The target is a bacterial protein of the DUF1491 family: MDDRLPAHVWIEAEISKCQAKGLSVYYINKGSLTGGTLLLKINGLGNGFRILTQIRDLDGNLSWMDALGEGDLEEREIDRYISRSIERDPDIWAIEIEDKTLKNPFEENKGDEYE

The starting binder is a 70-residue minibinder: PSIEELVEAFEGFSDEDFDRFKERMFDNFGKDAAKVYRILVLAMLDQGSSDRTIEAFMVAYLEVKRRRAQ

Backbone model:
């Protein structure tokens, strides 16, 4: 049986897990209640930035990816990417997470949390 | 070709074309490949490239990077 949650529900669940760990989380844009792409801006609080998106690879597997690649990203570049992405498709979700480790908290326990 | 001309050409690329492009990109730029990738993604957004083309471009970067890291 397919057990698919609407976007706003599973995003809120992931945000709640982050907040329980003590991470600060902020909405940049609230997208479609049922769907839409999710962009995660990770603010390293002086340790750099990341911008992550989910992408379906050639094998059909959903993976997280650094949307602007790895390396020294300026916050301006990320904010420009997010702004233009929202202009193209206002249904996307964009969230900022403050975490000095720069890890993707939505993927932290992937193997145990989801089938 | 200019960045604009290259980005326009991407609309005609197959997945194999993107894979070959990304292999050459890593070969030619090494650790600077991520900076080139970033410039091209932003250019594609600026020019209004199709969602299919942007996704294929990003998938090829991910796939080639994964293969080279293994």
């Amino acid at each position: 049986m397919d057990d698919r949650l609407p976007a706003h529900v599973w995003i809120e669940a992931e945000i709640s897990k982050c907040q329980a760990k003590g991470l600060s989380v902020y909405y940049i844009n609230k997208g479609s209640l049922t769907g839409g792409t999710l962009l995660l801006k990770i603010n390293g609080l002086g340790n750099g930035f990341r911008i992550l998106t989910q992408i379906r690879d050639l094998d059909g597997n959903l993976s997280w990816m650094d949307a602007l690649g790895e390396g020294d990203l300026e916050e301006r570049e990320i904010d420009r990417y997010i702004s233009r992405s929202i202009e193209r498709d206002p249904d996307i979700w964009a969230i900022e997470i403050e975490d000095k480790t720069l890890k993707n908290p939505f993927e932290e326990n992937k193997g145990d949390e989801y089938e | 070709p200019s960045i604009e001309e290259l980005v326009e050409a991407f609309e005609g690329f197959s997945d194999e074309d993107f894979d070959r492009f990304k292999e050459r990109m890593f070969d030619n730029f090494g650790k600077d490949a991520a900076k080139v990738y970033r410039i091209l993604v932003l250019a594609m957004l600026d020019q209004g490239s199709s969602d299919r083309t942007i996704e294929a471009f990003m998938v090829a970067y991910l796939e080639v990077k994964r293969r080279r890291a293994q």

At the site, the binder's third helix lies against target Leu68 and a helix bearing Arg80, Tyr81, Arg84 and Arg88. Its fourth helix meets target strand residues Ile55, Asp57 and Met65, plus loop residues Leu58 and Glu70. Computation, not measurement, supplies every structure and every judgment of binding here. Each trial makes swaps in the template, the best binder so far.

## Trial 1

Binder Leu45 packs against target Tyr81, Arg84 and Arg88, while binder Tyr61 and Lys65 bond to target Glu70. With p.Leu45Tyr, p.Tyr61Arg and p.Lys65Glu, the binder is a far weaker predicted hit than the template. Tyr45 hydrogen-bonds to target Tyr81, but both bonds to Glu70 vanish, and binder Tyr37 loses target Met65 and Ala67. These losses probably outweigh the gains.

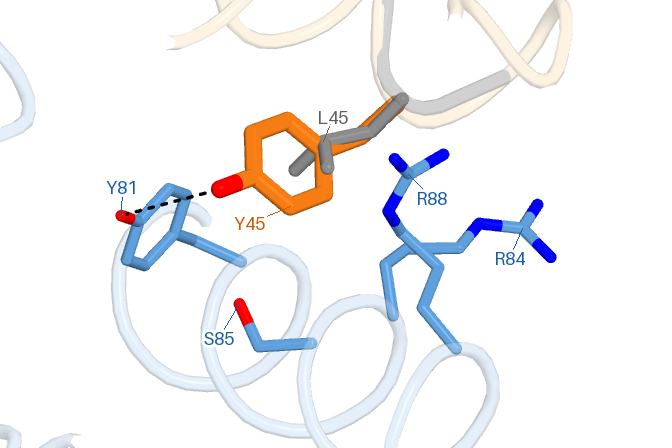
The swap p.Leu45Tyr beside target Tyr81, Arg84, Ser85 and Arg88, with the old side chain gray, the new orange and target residues blue. Throughout, dashed lines are the polar contacts of just the one model drawn; the text goes by what most predictions agree on, which may be fewer bonds.

## Trial 2

Binder Ala34 grazes target Leu68 and Glu70, Asp46 forms salt bridges with target Arg80 and Arg84, and Lys65 pairs with Glu70. After p.Ala34Gly, p.Asp46Glu and p.Lys65Arg, modelled binding moves downward. Glu46 holds only Arg84, and although Arg65 keeps its salt bridge, binder Tyr61 loses its hydrogen bond to Glu70. Side-chain shape seems to matter alongside charge.

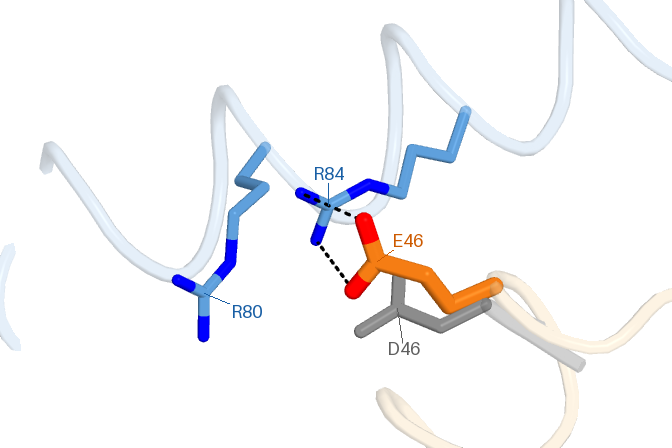
The swap p.Asp46Glu with target Arg80 and Arg84.

## Trial 3

Binder Gly48 brushes target Arg88, Glu55 rests on target Ile55, and Glu63 contacts target Leu58 near the like-charged Asp57. Were the binder to take on p.Gly48Glu, p.Glu55Tyr and p.Glu63Arg, the predicted result would be a large loss of binding. No reliable complex emerges, so contacts cannot explain why.

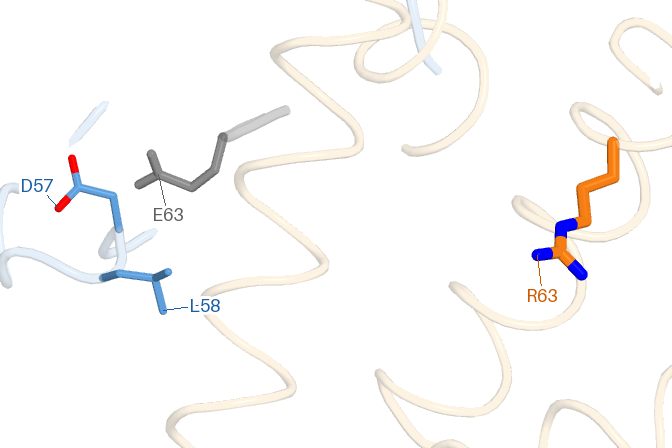
The swap p.Glu63Arg, overlaid on the template's pose, with target Asp57 and Leu58.

## Trial 4

Here p.Leu42Phe, p.Leu45Ile and p.Glu55Leu are examined. Both original leucines touch target Tyr81, and binder Glu55 touches target Ile55. Predicted binding is greatly diminished, and the binder's placement is uncertain. All the new side chains are hydrophobic, so shape may be the obstacle.

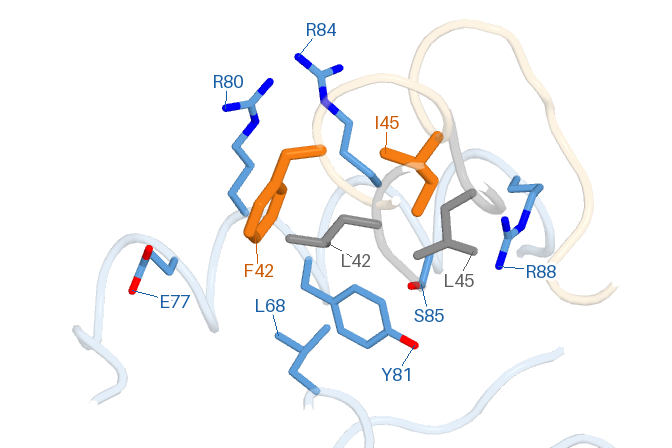
The swaps p.Leu45Ile and p.Leu42Phe near target Leu68, Tyr81, Arg84 and Arg88.

## Trial 5

The backbone of binder Ser49 hydrogen-bonds to target Arg88, Met58 covers target Met65 and Ala67, and Glu63 meets target Leu58. The computed verdict on p.Ser49Tyr, p.Met58Asn and p.Glu63Ala is sharply reduced binding. No trustworthy pose results, though polar asparagine plausibly suits that nonpolar patch poorly.

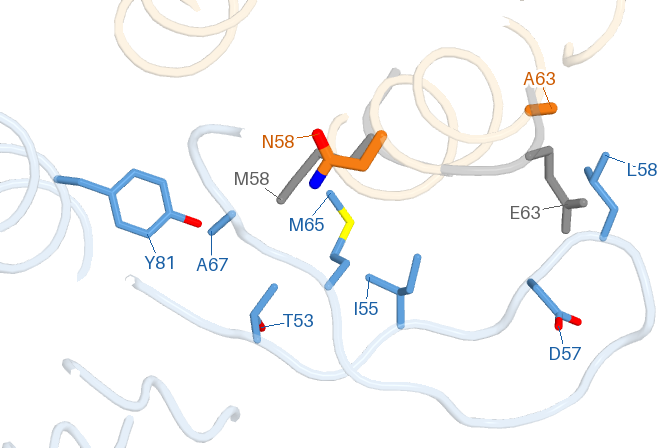
The swaps p.Met58Asn and p.Glu63Ala near target Asp57, Leu58, Met65 and Ala67.

## Trial 6

Binder Leu45 lies on the target helix, Gly48 skims its Arg88, and Glu55 touches target Ile55. The binder with p.Leu45Gln, p.Gly48Pro and p.Glu55Ser is a much weaker predicted hit. Its position is unresolved. Glutamine may weaken nonpolar packing, and proline could strain the loop.

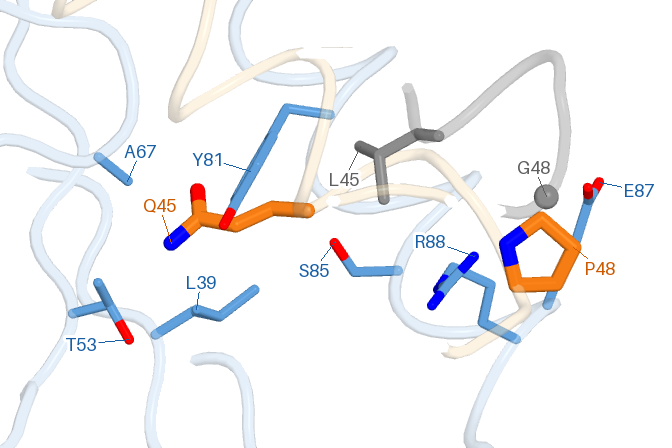
The swaps p.Leu45Gln and p.Gly48Pro, overlaid on the template's pose, near target Tyr81, Ser85 and Arg88.

## Trial 7

Binder Val41 sits against target Leu68 and Tyr81, Met58 against target Met65 and Ala67, and Tyr61 bonds to target Glu70. Per the model, p.Val41Phe, p.Met58Leu and p.Tyr61Phe move binding steeply downward, leaving no dependable pose. Phenylalanine might crowd position 41, and at 61 it lacks tyrosine's hydrogen-bonding hydroxyl.

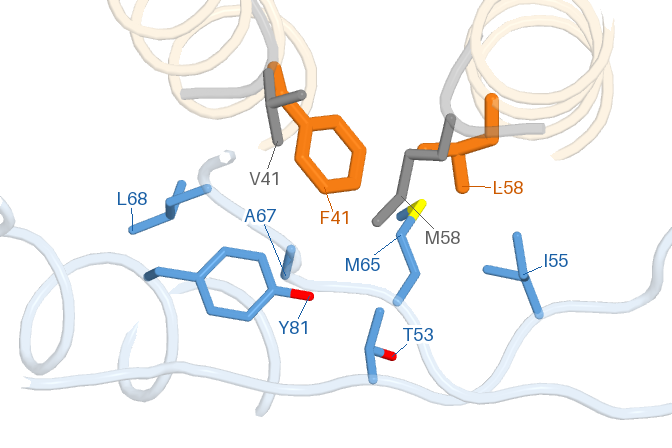
The swaps p.Val41Phe and p.Met58Leu near target Met65, Ala67, Leu68 and Tyr81.

## Trial 8

Binder Gly48 borders target Arg88, while binder Tyr61 and Lys65 hold target Glu70. Adopting p.Gly48Tyr, p.Tyr61Lys and p.Lys65His would bring a major predicted loss of binding. The model cannot place this variant with confidence. Histidine, usually uncharged, may be a poor partner for Glu70.

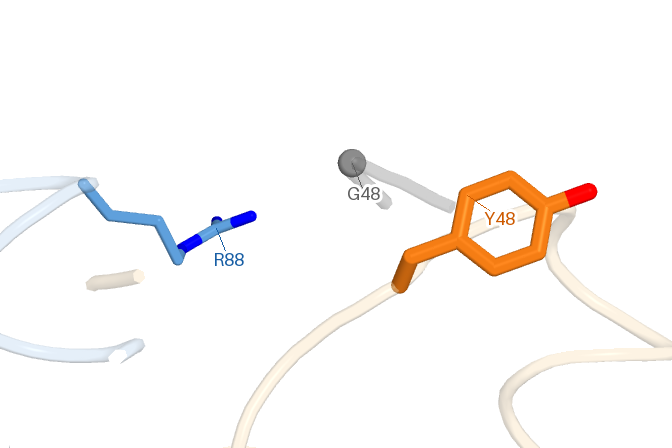
The swap p.Gly48Tyr, overlaid on the template's pose, with target Arg88.

## Trial 9

This trial examines p.Asp46Asn, p.Glu55Arg and p.Lys65Glu. The original binder residues contact, respectively, target Arg80 and Arg84, Ile55, and Glu70. Computed binding is severely diminished, with no convincing arrangement. Neutralizing position 46 and reversing the charge at 65 would be expected to break salt bridges on both binder helices.

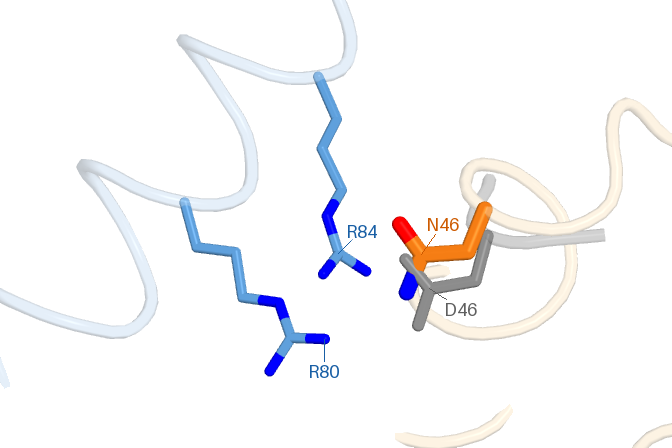
The swap p.Asp46Asn, overlaid on the template's pose, with target Arg80 and Arg84.

## Trial 10

Binder Val59 touches target Ile55 and Leu58, Leu62 touches target Met65, and Glu63 contacts Leu58 close to target Asp57. The predicted verdict on p.Val59Gln, p.Leu62Phe and p.Glu63Val is improved binding, and this variant becomes the template.

Gln59 hydrogen-bonds to the backbone of target Arg56, Phe62 spreads across target Ile55, Asp57, Ser63 and Met65, and Val63 keeps the Leu58 contact. Broader packing and the new bond probably outweigh small losses at binder Tyr37, Glu55 and Arg66. Removing charge repulsion may help, though trials 3 and 5 also removed Glu63, in different company, and fared badly.

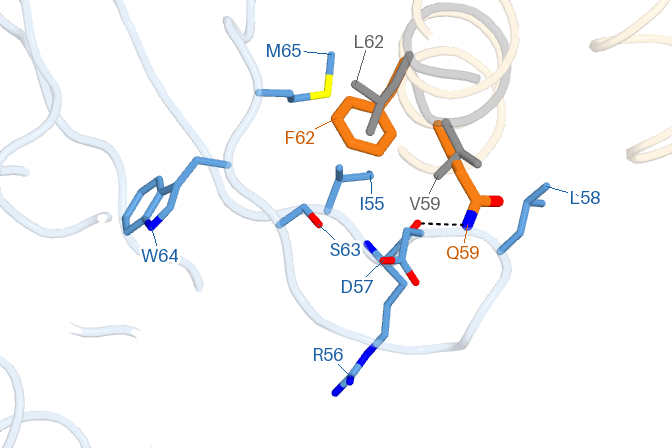
The swaps p.Leu62Phe and p.Val59Gln with target Ile55, Arg56, Asp57, Ser63 and Met65.

## Trial 11

Binder Leu45 and Ser49 both contact target Arg88, while Arg66 now only grazes target Asp57 and Ser63. With p.Leu45Phe, p.Ser49Gly and p.Arg66Asp, the binder is a far weaker predicted hit than the new template. No credible pose is found. Phe45 may fit poorly, and Asp66 could repel Asp57.

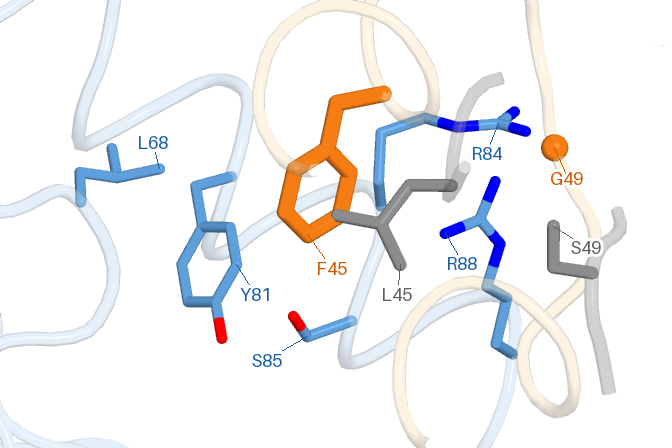
The swaps p.Leu45Phe and p.Ser49Gly near target Tyr81, Arg84 and Arg88.

## Trial 12

Binder Asp15 and Arg24, in the second helix, have no lasting target contact, and Glu55 hardly reaches target Ile55. After p.Asp15Phe, p.Arg24Glu and p.Glu55Tyr, modelled binding moves upward, and all three swaps join the template.

Phe15 packs against target Leu58, Tyr55 lies on Ile55 and hydrogen-bonds to the backbone of target Arg56, and Glu24 stays clear. The aromatic rings plausibly extend the interface over nonpolar surface. Tyr55 also appeared in trial 3, so its effect may depend on the accompanying residues.

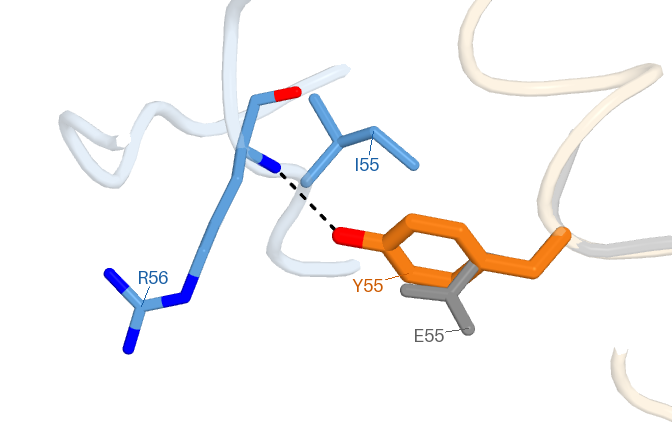
The swap p.Glu55Tyr with target Ile55 and Arg56.

## Trial 13

Binder Met25 is off the interface, Ser49 bonds to target Arg88, and Arg66 forms a salt bridge with target Asp57 in this template. Taking on p.Met25Leu, p.Ser49Ala and p.Arg66Lys would mean a predicted loss of binding. Leu25 remains out of contact and Ala49 keeps the backbone bond, but Lys66 loses Asp57, perhaps through its shorter reach.

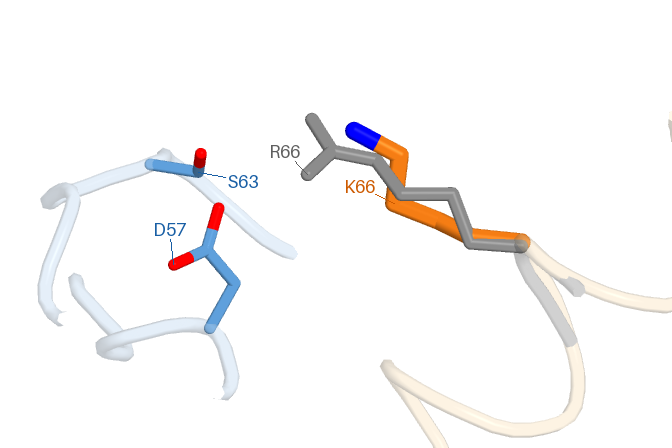
The swap p.Arg66Lys with target Asp57 and Ser63.

## Trial 14

Here p.Ile3Thr, p.Leu6Tyr and p.Ile39Thr replace binder residues with no stable target contact. Predicted binding is strongly diminished. The replacements also stay clear, yet binder Phe15 loses target Leu58, and binder Arg38 trades a backbone bond with target Leu68 for a salt bridge with target Glu77. More polar side chains may disturb the binder's own packing.

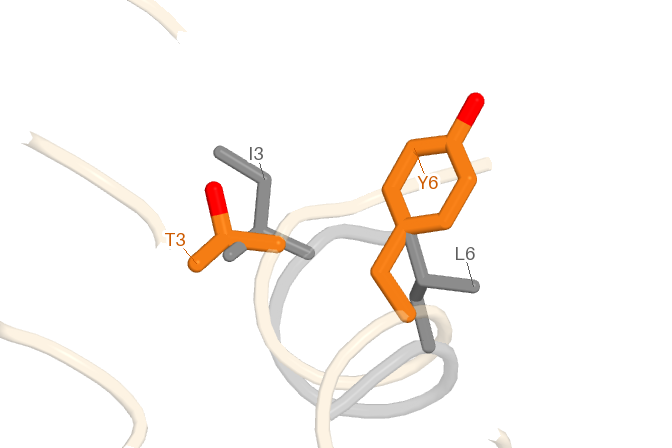
The swaps p.Ile3Thr and p.Leu6Tyr, with no target residue near enough to draw.

## Trial 15

Binder Glu4 and Glu8 lie outside the interface, while Ala34 now packs against target Glu70. The computed verdict on p.Glu4Pro, p.Glu8Arg and p.Ala34Pro is reduced binding. Pro4 and Arg8 gain no steady contact, and Pro34 only brushes Glu70 and target Leu68. Looser packing or proline's strain on helices could be responsible.

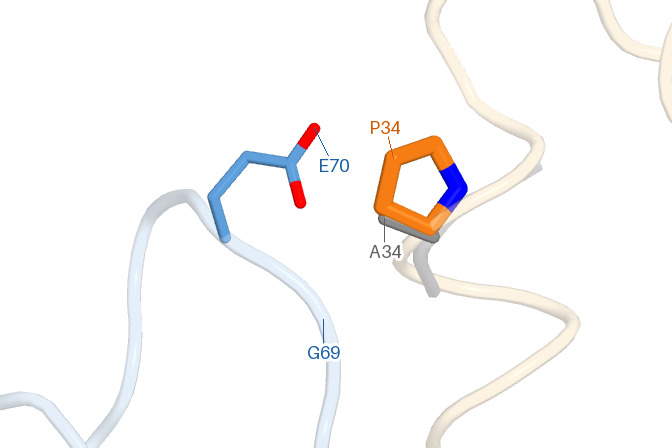
The swap p.Ala34Pro with target Gly69 and Glu70.

## Trial 16

Binder Phe13 and Gln47 make no sustained target contact, and Ser49 bonds to target Arg88. The binder carrying p.Phe13Met, p.Gln47Met and p.Ser49Ala is a much weaker predicted hit. The Arg88 bond survives, but binder Phe15, Tyr55 and Phe62 lose contacts with target Leu58, Arg56 and Asp57, respectively. The effect appears indirect, possibly a shift in the binder's helices.

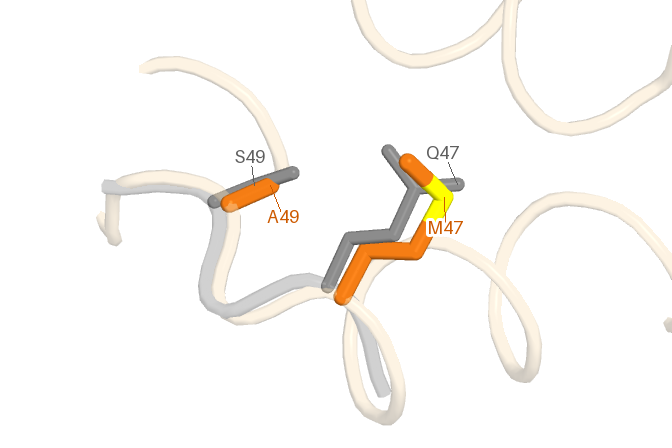
The swaps p.Ser49Ala and p.Gln47Met, with no target residue within drawing range.

## Trial 17

Binder Arg38 hydrogen-bonds to the backbone of target Leu68, Glu70 and Asp72, Leu45 lies on target Tyr81, and Asp51 pairs with target Arg88. Per the model, p.Arg38Tyr, p.Leu45Phe and p.Asp51Val move binding far downward, and no pose is well supported. Tyrosine probably cannot reproduce arginine's network of bonds, and valine cannot form a salt bridge.

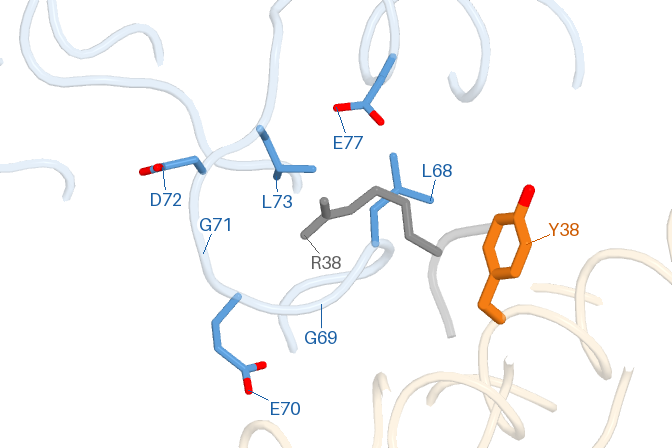
The swap p.Arg38Tyr, overlaid on the template's pose, with target Leu68, Glu70, Asp72 and Leu73.

## What this target wants

The best design comes from trial 12 and carries p.Asp15Phe, p.Arg24Glu, p.Glu55Tyr, p.Val59Gln, p.Leu62Phe and p.Glu63Val. It is predicted to bind far better than the starting binder, with a confidently modelled interface.

Its sequence is: PSIEELVEAFEGFSFEDFDRFKEEMFDNFGKDAAKVYRILVLAMLDQGSSDRTIYAFMQAYFVVKRRRAQ

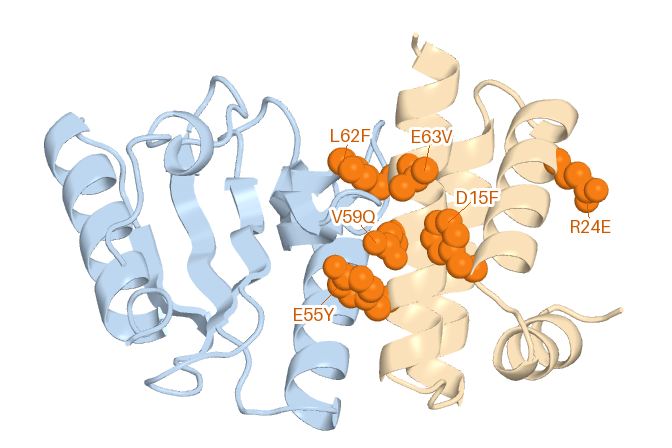
The final complex, with the target pale blue, the binder pale orange and side chains that differ from the start as orange spheres.

Because swaps came in groups, no single residue's contribution is established. Still, the predictions favor aliphatic side chains at binder positions 41, 42 and 45 against target Leu68 and Tyr81, with binder Tyr37 and Met58 covering target Ala67. Around target Ile55 and Leu58, they favor aromatic rings at binder positions 15, 55 and 62 and valine at 63, with Tyr55 and Gln59 bonding to the target's Arg56 backbone.

They also favor keeping the polar anchors: binder Arg38 at the target loop, Asp46 and Asp51 opposite the target's arginines, Tyr61 and Lys65 at target Glu70, and Arg66 at target Asp57. They weigh against replacing binder Leu45, altering those anchors even conservatively, remodelling the loop at Gly48 and Ser49, or disturbing hydrophobic residues that may support the binder's fold.